Engineer: The target is a helix-turn-helix transcriptional regulator from Alphaproteobacteria.

Target sequence: MGSPMLEPTIARRPNDCPAEDWLGFLGHRWNALVLWHLSGGPKRYSELLALLPRISPKVLTERLAGMTARGLARRDETNTYPREVTYSLTAQGEALRCLLSDLYDWAAVVAQEDSATFRVKDEPTR

Starting minibinder: QKLRLTVKFSENASPEPRRAALFLASLMQEALKLSESERAYKLAQQFLDFFIDFAEAVDEERKNQ

Folding the sequences together gives this model.
Amino acid sequence: MGSPMLEPTIARRPNDCPAEDWLGFLGHRWNALVLWHLSGGPKRYSELLALLPRISPKVLTERLAGMTARGLARRDETNTYPREVTYSLTAQGEALRCLLSDLYDWAAVVAQEDSATFRVKDEPTR
Amino acid sequence: QKLRLTVKFSENASPEPRRAALFLASLMQEALKLSESERAYKLAQQFLDFFIDFAEAVDEERKNQ
């Protein structure tokens, strides 16, 4: 435990903060569901389309490319005939999935035990 | 107090992911309440929206098992 906890200078400019880049990507619609469905094991592109029936192929392609570029997913060819492309989570992607599952489990327990403690301001619309 | 996080669920969301998301949103709102940064709120909202979708997926999977 020799490393100090860093209080780095927080970048306030657009696109200078690594956390901002990640949150901007993850916050695009469908990324949570793509991440989730990849956690069940390698999936063919057509299988992902079937699991997400309202997603367009263009958007799914973009989400998969973004996850691959960020090291969350990897693209492989199958050893079957015909050869097909599959996507799966990398070790980093699986770690992220596990952290999100743990966050949900923690939040669900706390919310059940003390639901009146925290309130969000009313949203203007749904 | 002008900047706020919102919580939006699918119409058929079960109570458990809704409660978890409302708790997390309340925590994030409290942490951000003194901030005037629209950028910080936008980023937090993006994560919250992602989390809500993820939580609903986990809940659906567990109920189907």

Analyst: All structures and binding effects here are computed, and it would take experiments to confirm them.

Engineer: The first swap is R39→Q, in the binder's second helix, where arginine forms a salt bridge with target E20. What happens?

Analyst: Predicted affinity is about the same, so the starting design remains the incumbent, the best so far. Glutamine hydrogen-bonds to E20, suggesting that a neutral polar partner can serve here.

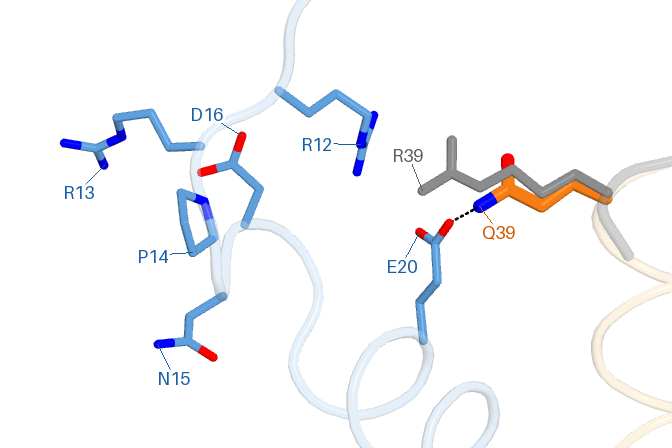
R39→Q near target E20, with the old side chain gray, the new one orange and target residues blue. These views use one predicted model apiece and draw its polar contacts as dashes; the description keeps to bonds found in a majority of the models.

Engineer: In the same helix, F54 rests against target W36, R97, L100 and S101. What does F54→M do?

Analyst: It is predicted to weaken binding greatly. The variant cannot be placed reliably on the target, so its contacts are unknown. Flexible methionine may be a poor substitute for a broad, rigid ring.

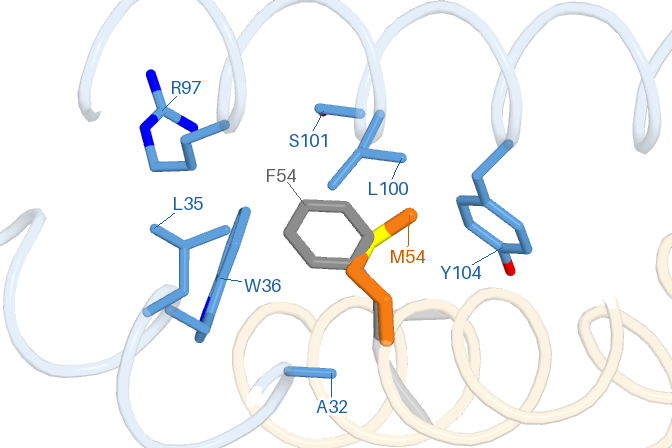
F54→M among target W36, R97, L100 and S101.

Engineer: And Q46→T, where the second helix meets target G27?

Analyst: That scores level with the incumbent and is not kept. Threonine touches target L23 instead, apparently an even trade.

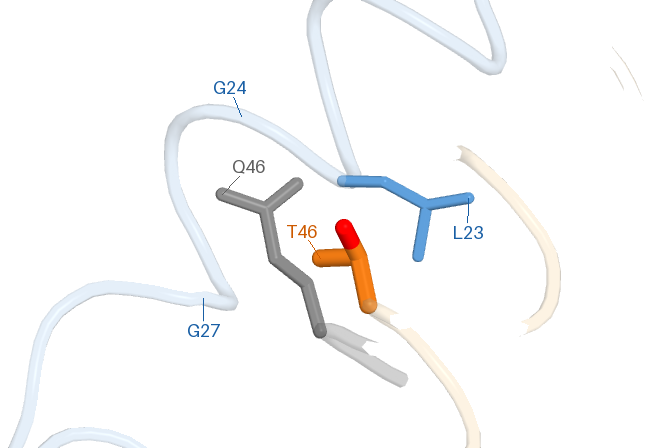
Q46→T beside target L23, G24 and G27.

Engineer: Next come F50→S and A55→M together, both in the second helix. F50 contacts target L26, N31, A32 and L100, while A55 meets target Y104.

Analyst: Predicted affinity rises, and this variant becomes the incumbent. Serine hydrogen-bonds to the backbone of target L26 and touches G27, while methionine lies against Y104. The binder also shifts, bringing its E16 to target Y104, its L24 to target A107, and its F47 to target L26 and away from L23 and L100. A smaller residue at 50 may let the helix settle better, but either swap could be responsible.

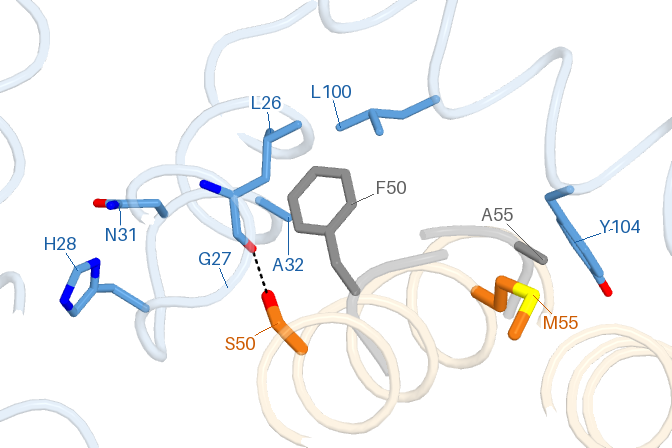
F50→S and A55→M with target L26, G27, L100 and Y104.

Engineer: In the first helix, A20 sits against target Y104, A107 and A108. How does A20→T fare?

Analyst: The predicted effect is negative. Threonine keeps those neighbors, but although new contacts form elsewhere, binder P17 leaves target Y104 and binder E61 loses a hydrogen bond to target W36. The branched side chain may be too bulky for this close approach.

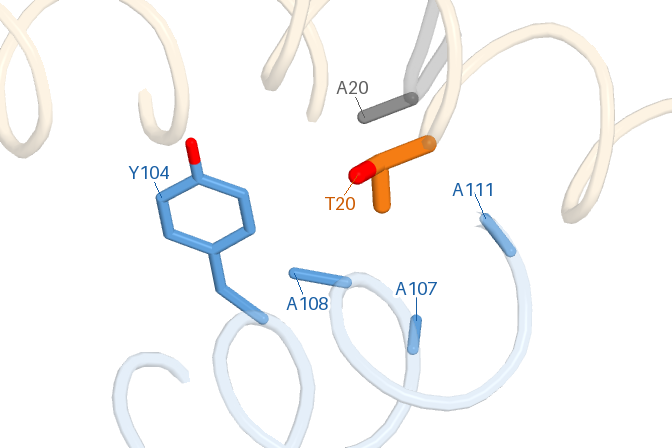
A20→T facing target Y104, A107 and A108.

Engineer: What about Q46→H, again replacing the glutamine beside target G27?

Analyst: Predicted binding hardly changes, and glutamine stays. Histidine makes the same contact, so its ring seems to add little.

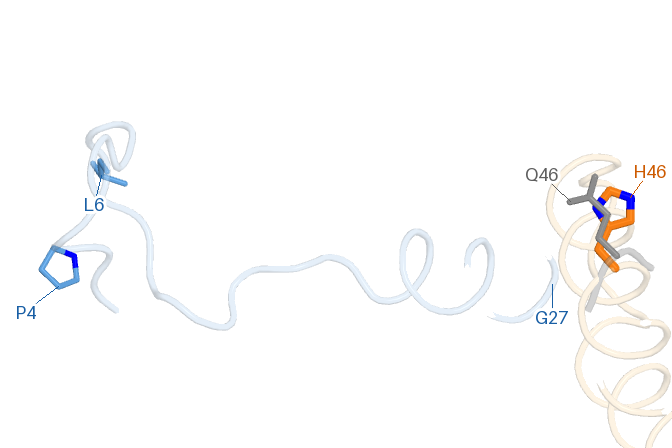
Q46→H near target P4, L6 and G27.

Engineer: F23, in the first helix, spans target W106, A107, V110 and A111. What follows from F23→S?

Analyst: Predicted affinity falls. Serine retains V110 and A111 and hydrogen-bonds to the latter's backbone, but gives up W106 and A107. The binder moves, and its L24 also loses target A107. The new bond probably cannot repay the lost hydrophobic coverage.

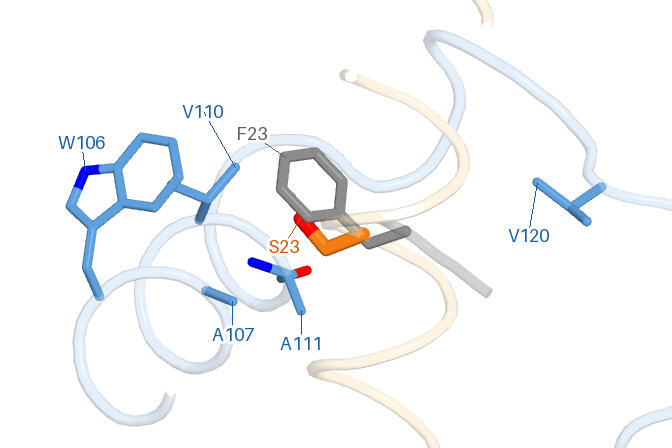
F23→S beside target W106, A107, V110 and A111.

Engineer: A57, in the second helix, only grazes target L33 and W36. What does A57→V bring?

Analyst: It is predicted to boost binding and joins the incumbent. Valine sits against target L33, which binder D53 no longer touches. Elsewhere, binder D59 gains a hydrogen bond to target Y104, and binder L43 meets target E20. The added methyl groups plausibly fill space that alanine left open.

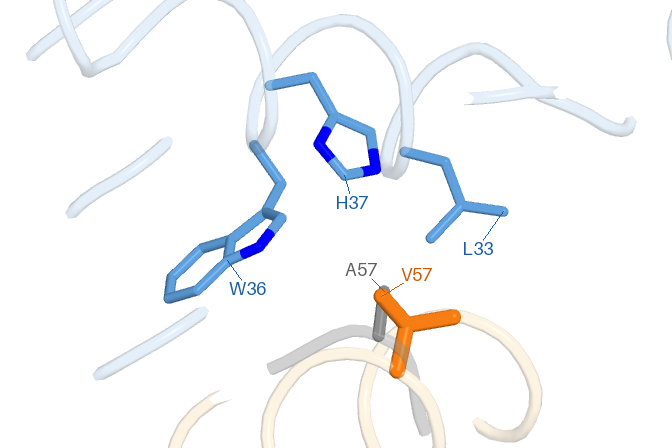
A57→V near target L33, W36 and H37.

Engineer: And F23→V, replacing the ring that covers target W106, A107, V110 and A111?

Analyst: This variant scores below the incumbent. Valine reaches only V110 and A111, though binder L24 picks up target L103. Being hydrophobic is apparently not enough here.

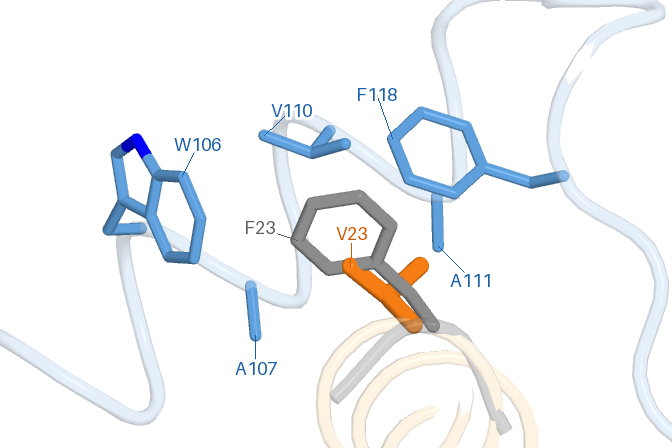
F23→V with target W106, A107, V110 and A111.

Engineer: F9 lies in a binder loop and just brushes target P124 and R126. How about F9→D?

Analyst: Predicted affinity falls sharply. Aspartate has no stable target contact, and binder P17 loses target Y104. Those changes hardly explain so large a drop. Perhaps phenylalanine supports the binder's own fold.

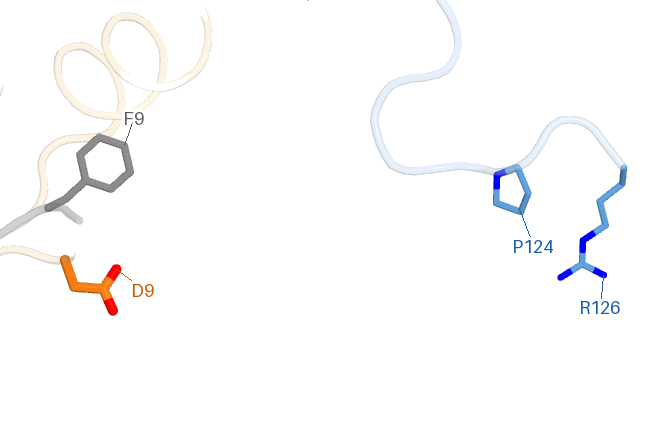
F9→D near target P124 and R126.

Engineer: Back at the phenylalanine against target W106, A107, V110 and A111, what does F23→L do?

Analyst: It is predicted to diminish binding. Leucine touches all the same residues, so the contacts alone do not explain it. Taken with serine and valine, it suggests that a large, flat aromatic face fits this patch best.

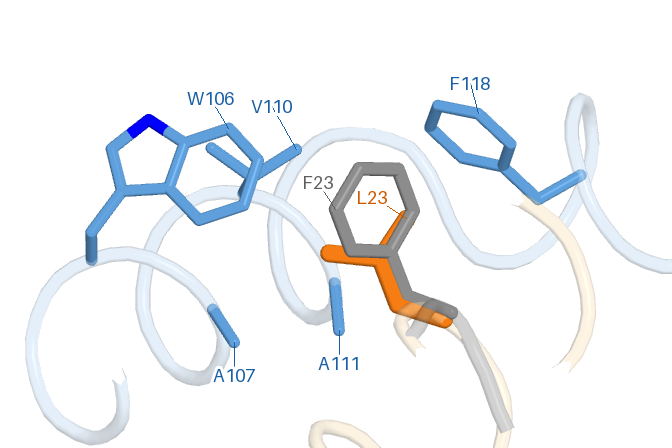
F23→L facing target W106, A107, V110 and A111.

Engineer: Near the end of the second helix, R62 forms a salt bridge with target D105. What is the effect of R62→A?

Analyst: The variant scores below the incumbent. Alanine makes no lasting contact, binder D59 lets go of target Y104, and binder A20 loses target A108. The charge pair probably helps anchor this end of the helix.

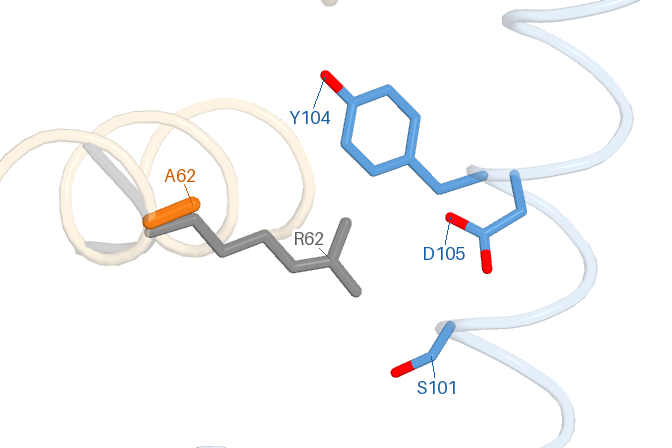
R62→A beside target S101, Y104 and D105.

Engineer: L24, in the first helix, leans on target A107. And with L24→H?

Analyst: The predicted effect is strongly negative, and no dependable bound arrangement emerges. A polar ring may be hard to bury near target L103, W106 and A107, or it may disturb the binder's core.

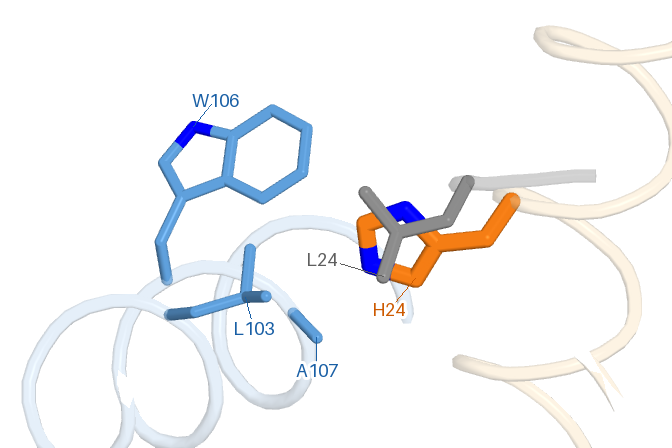
L24→H near target L103, W106 and A107.

Engineer: Now E16→Y comes with F47→I. E16, in the first helix, touches target Y104 and A108, and F47, in the second, touches target L26 and L103.

Analyst: Together they are predicted to weaken binding severely. The complex is too uncertain to read contacts from. Tyrosine could crowd its site, or isoleucine could leave a gap, but their effects cannot be separated.

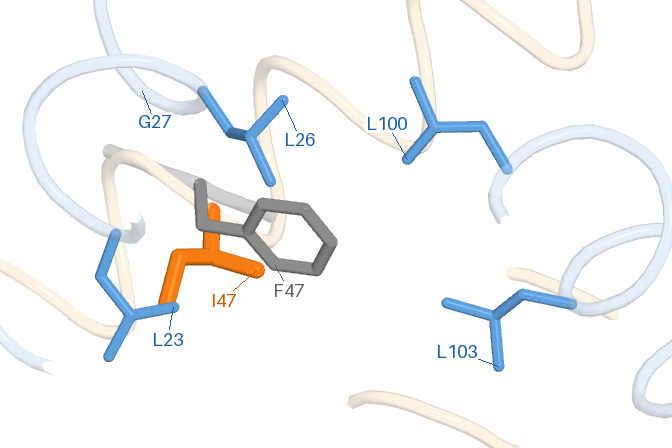
F47→I near target L26 and L103, with the variant overlaid on the earlier design's pose.

Engineer: What about Q46→D with S50→F? Both old residues contact target G27, and the serine hydrogen-bonds to the backbone of target L26.

Analyst: The pair scores far below the incumbent. Aspartate only skims target L23, G24 and G27, while phenylalanine contacts target L26, N31, A32 and L100 without the hydrogen bond. Among other rearrangements, binder F47 trades target L26 for L100, and binder E61 loses its hydrogen bond to target W36. The ring may displace the helix, though this variant alone cannot assign blame.

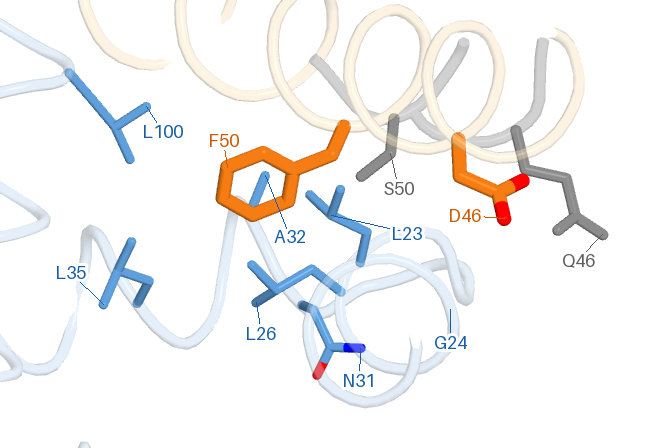
Q46→D and S50→F among target L23, L26, N31, A32 and L100.

Engineer: And Q46→D alone, at the contact with target G27?

Analyst: It is predicted to strengthen binding and enters the incumbent. Aspartate still touches G27, so the contacts do not show why it helps where threonine and histidine make no difference. Its charge may matter. The result also points to S50→F as the harmful half of the previous pair.

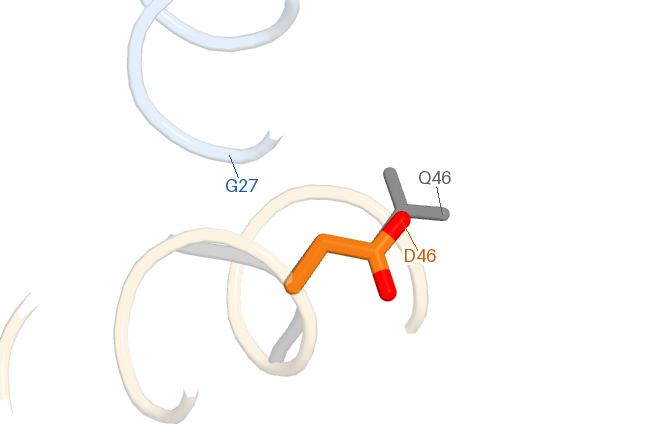
Q46→D beside target G27.

Engineer: What happens with S50→W, replacing the serine that touches target G27 and bonds to the L26 backbone?

Analyst: Predicted affinity falls steeply, so serine stays. Tryptophan also hydrogen-bonds to that backbone and contacts target L26, G27, A32 and L100. However, binder F47 moves from target L26 and L103 to L23, and binder E61 loses its bond to target W36. As with phenylalanine, bulk here seems to gain local contact at the expense of the wider fit.

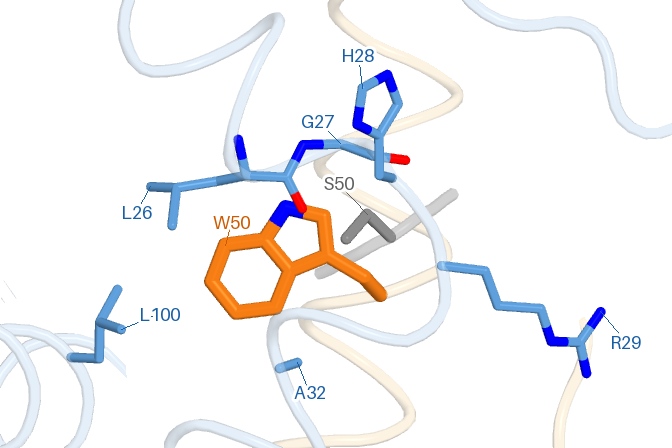
S50→W among target L26, G27, A32 and L100.

Engineer: Which design is best overall?

Analyst: The incumbent carrying Q46→D, F50→S, A55→M and A57→V. It scores far above the start, with a confidently predicted interface.

Final sequence: QKLRLTVKFSENASPEPRRAALFLASLMQEALKLSESERAYKLAQDFLDSFIDFMEVVDEERKNQ

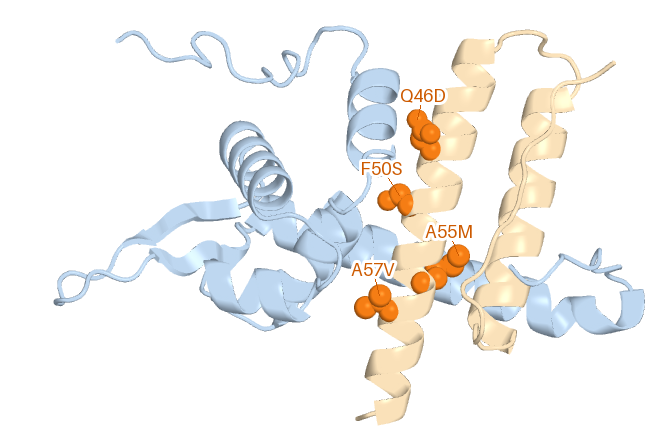
The final complex, with the target pale blue, the binder pale orange and side chains changed from the start as orange spheres.

Engineer: So what does this target want from a binder?

Analyst: The predictions favor two helices presenting a largely hydrophobic face. On the first, they favor small A20 against target Y104, A107 and A108, aromatic F23 beside target W106, and nonpolar L24 at target A107. On the second, they favor aromatic F54 by target W36 and L100, and V57 against target L33. Binder F47 and M55 also line this face, but neither is changed alone.

Among polar binder residues, they favor D46 at target G27, small S50 bonding to the target's L26 backbone, and R62 paired with target D105, while position 39 accepts arginine or glutamine. They argue against large rings at binder position 50, extra bulk at 20, histidine at 24, and giving up the arginine at 62 or the phenylalanine at 23, 54 or even the peripheral position 9.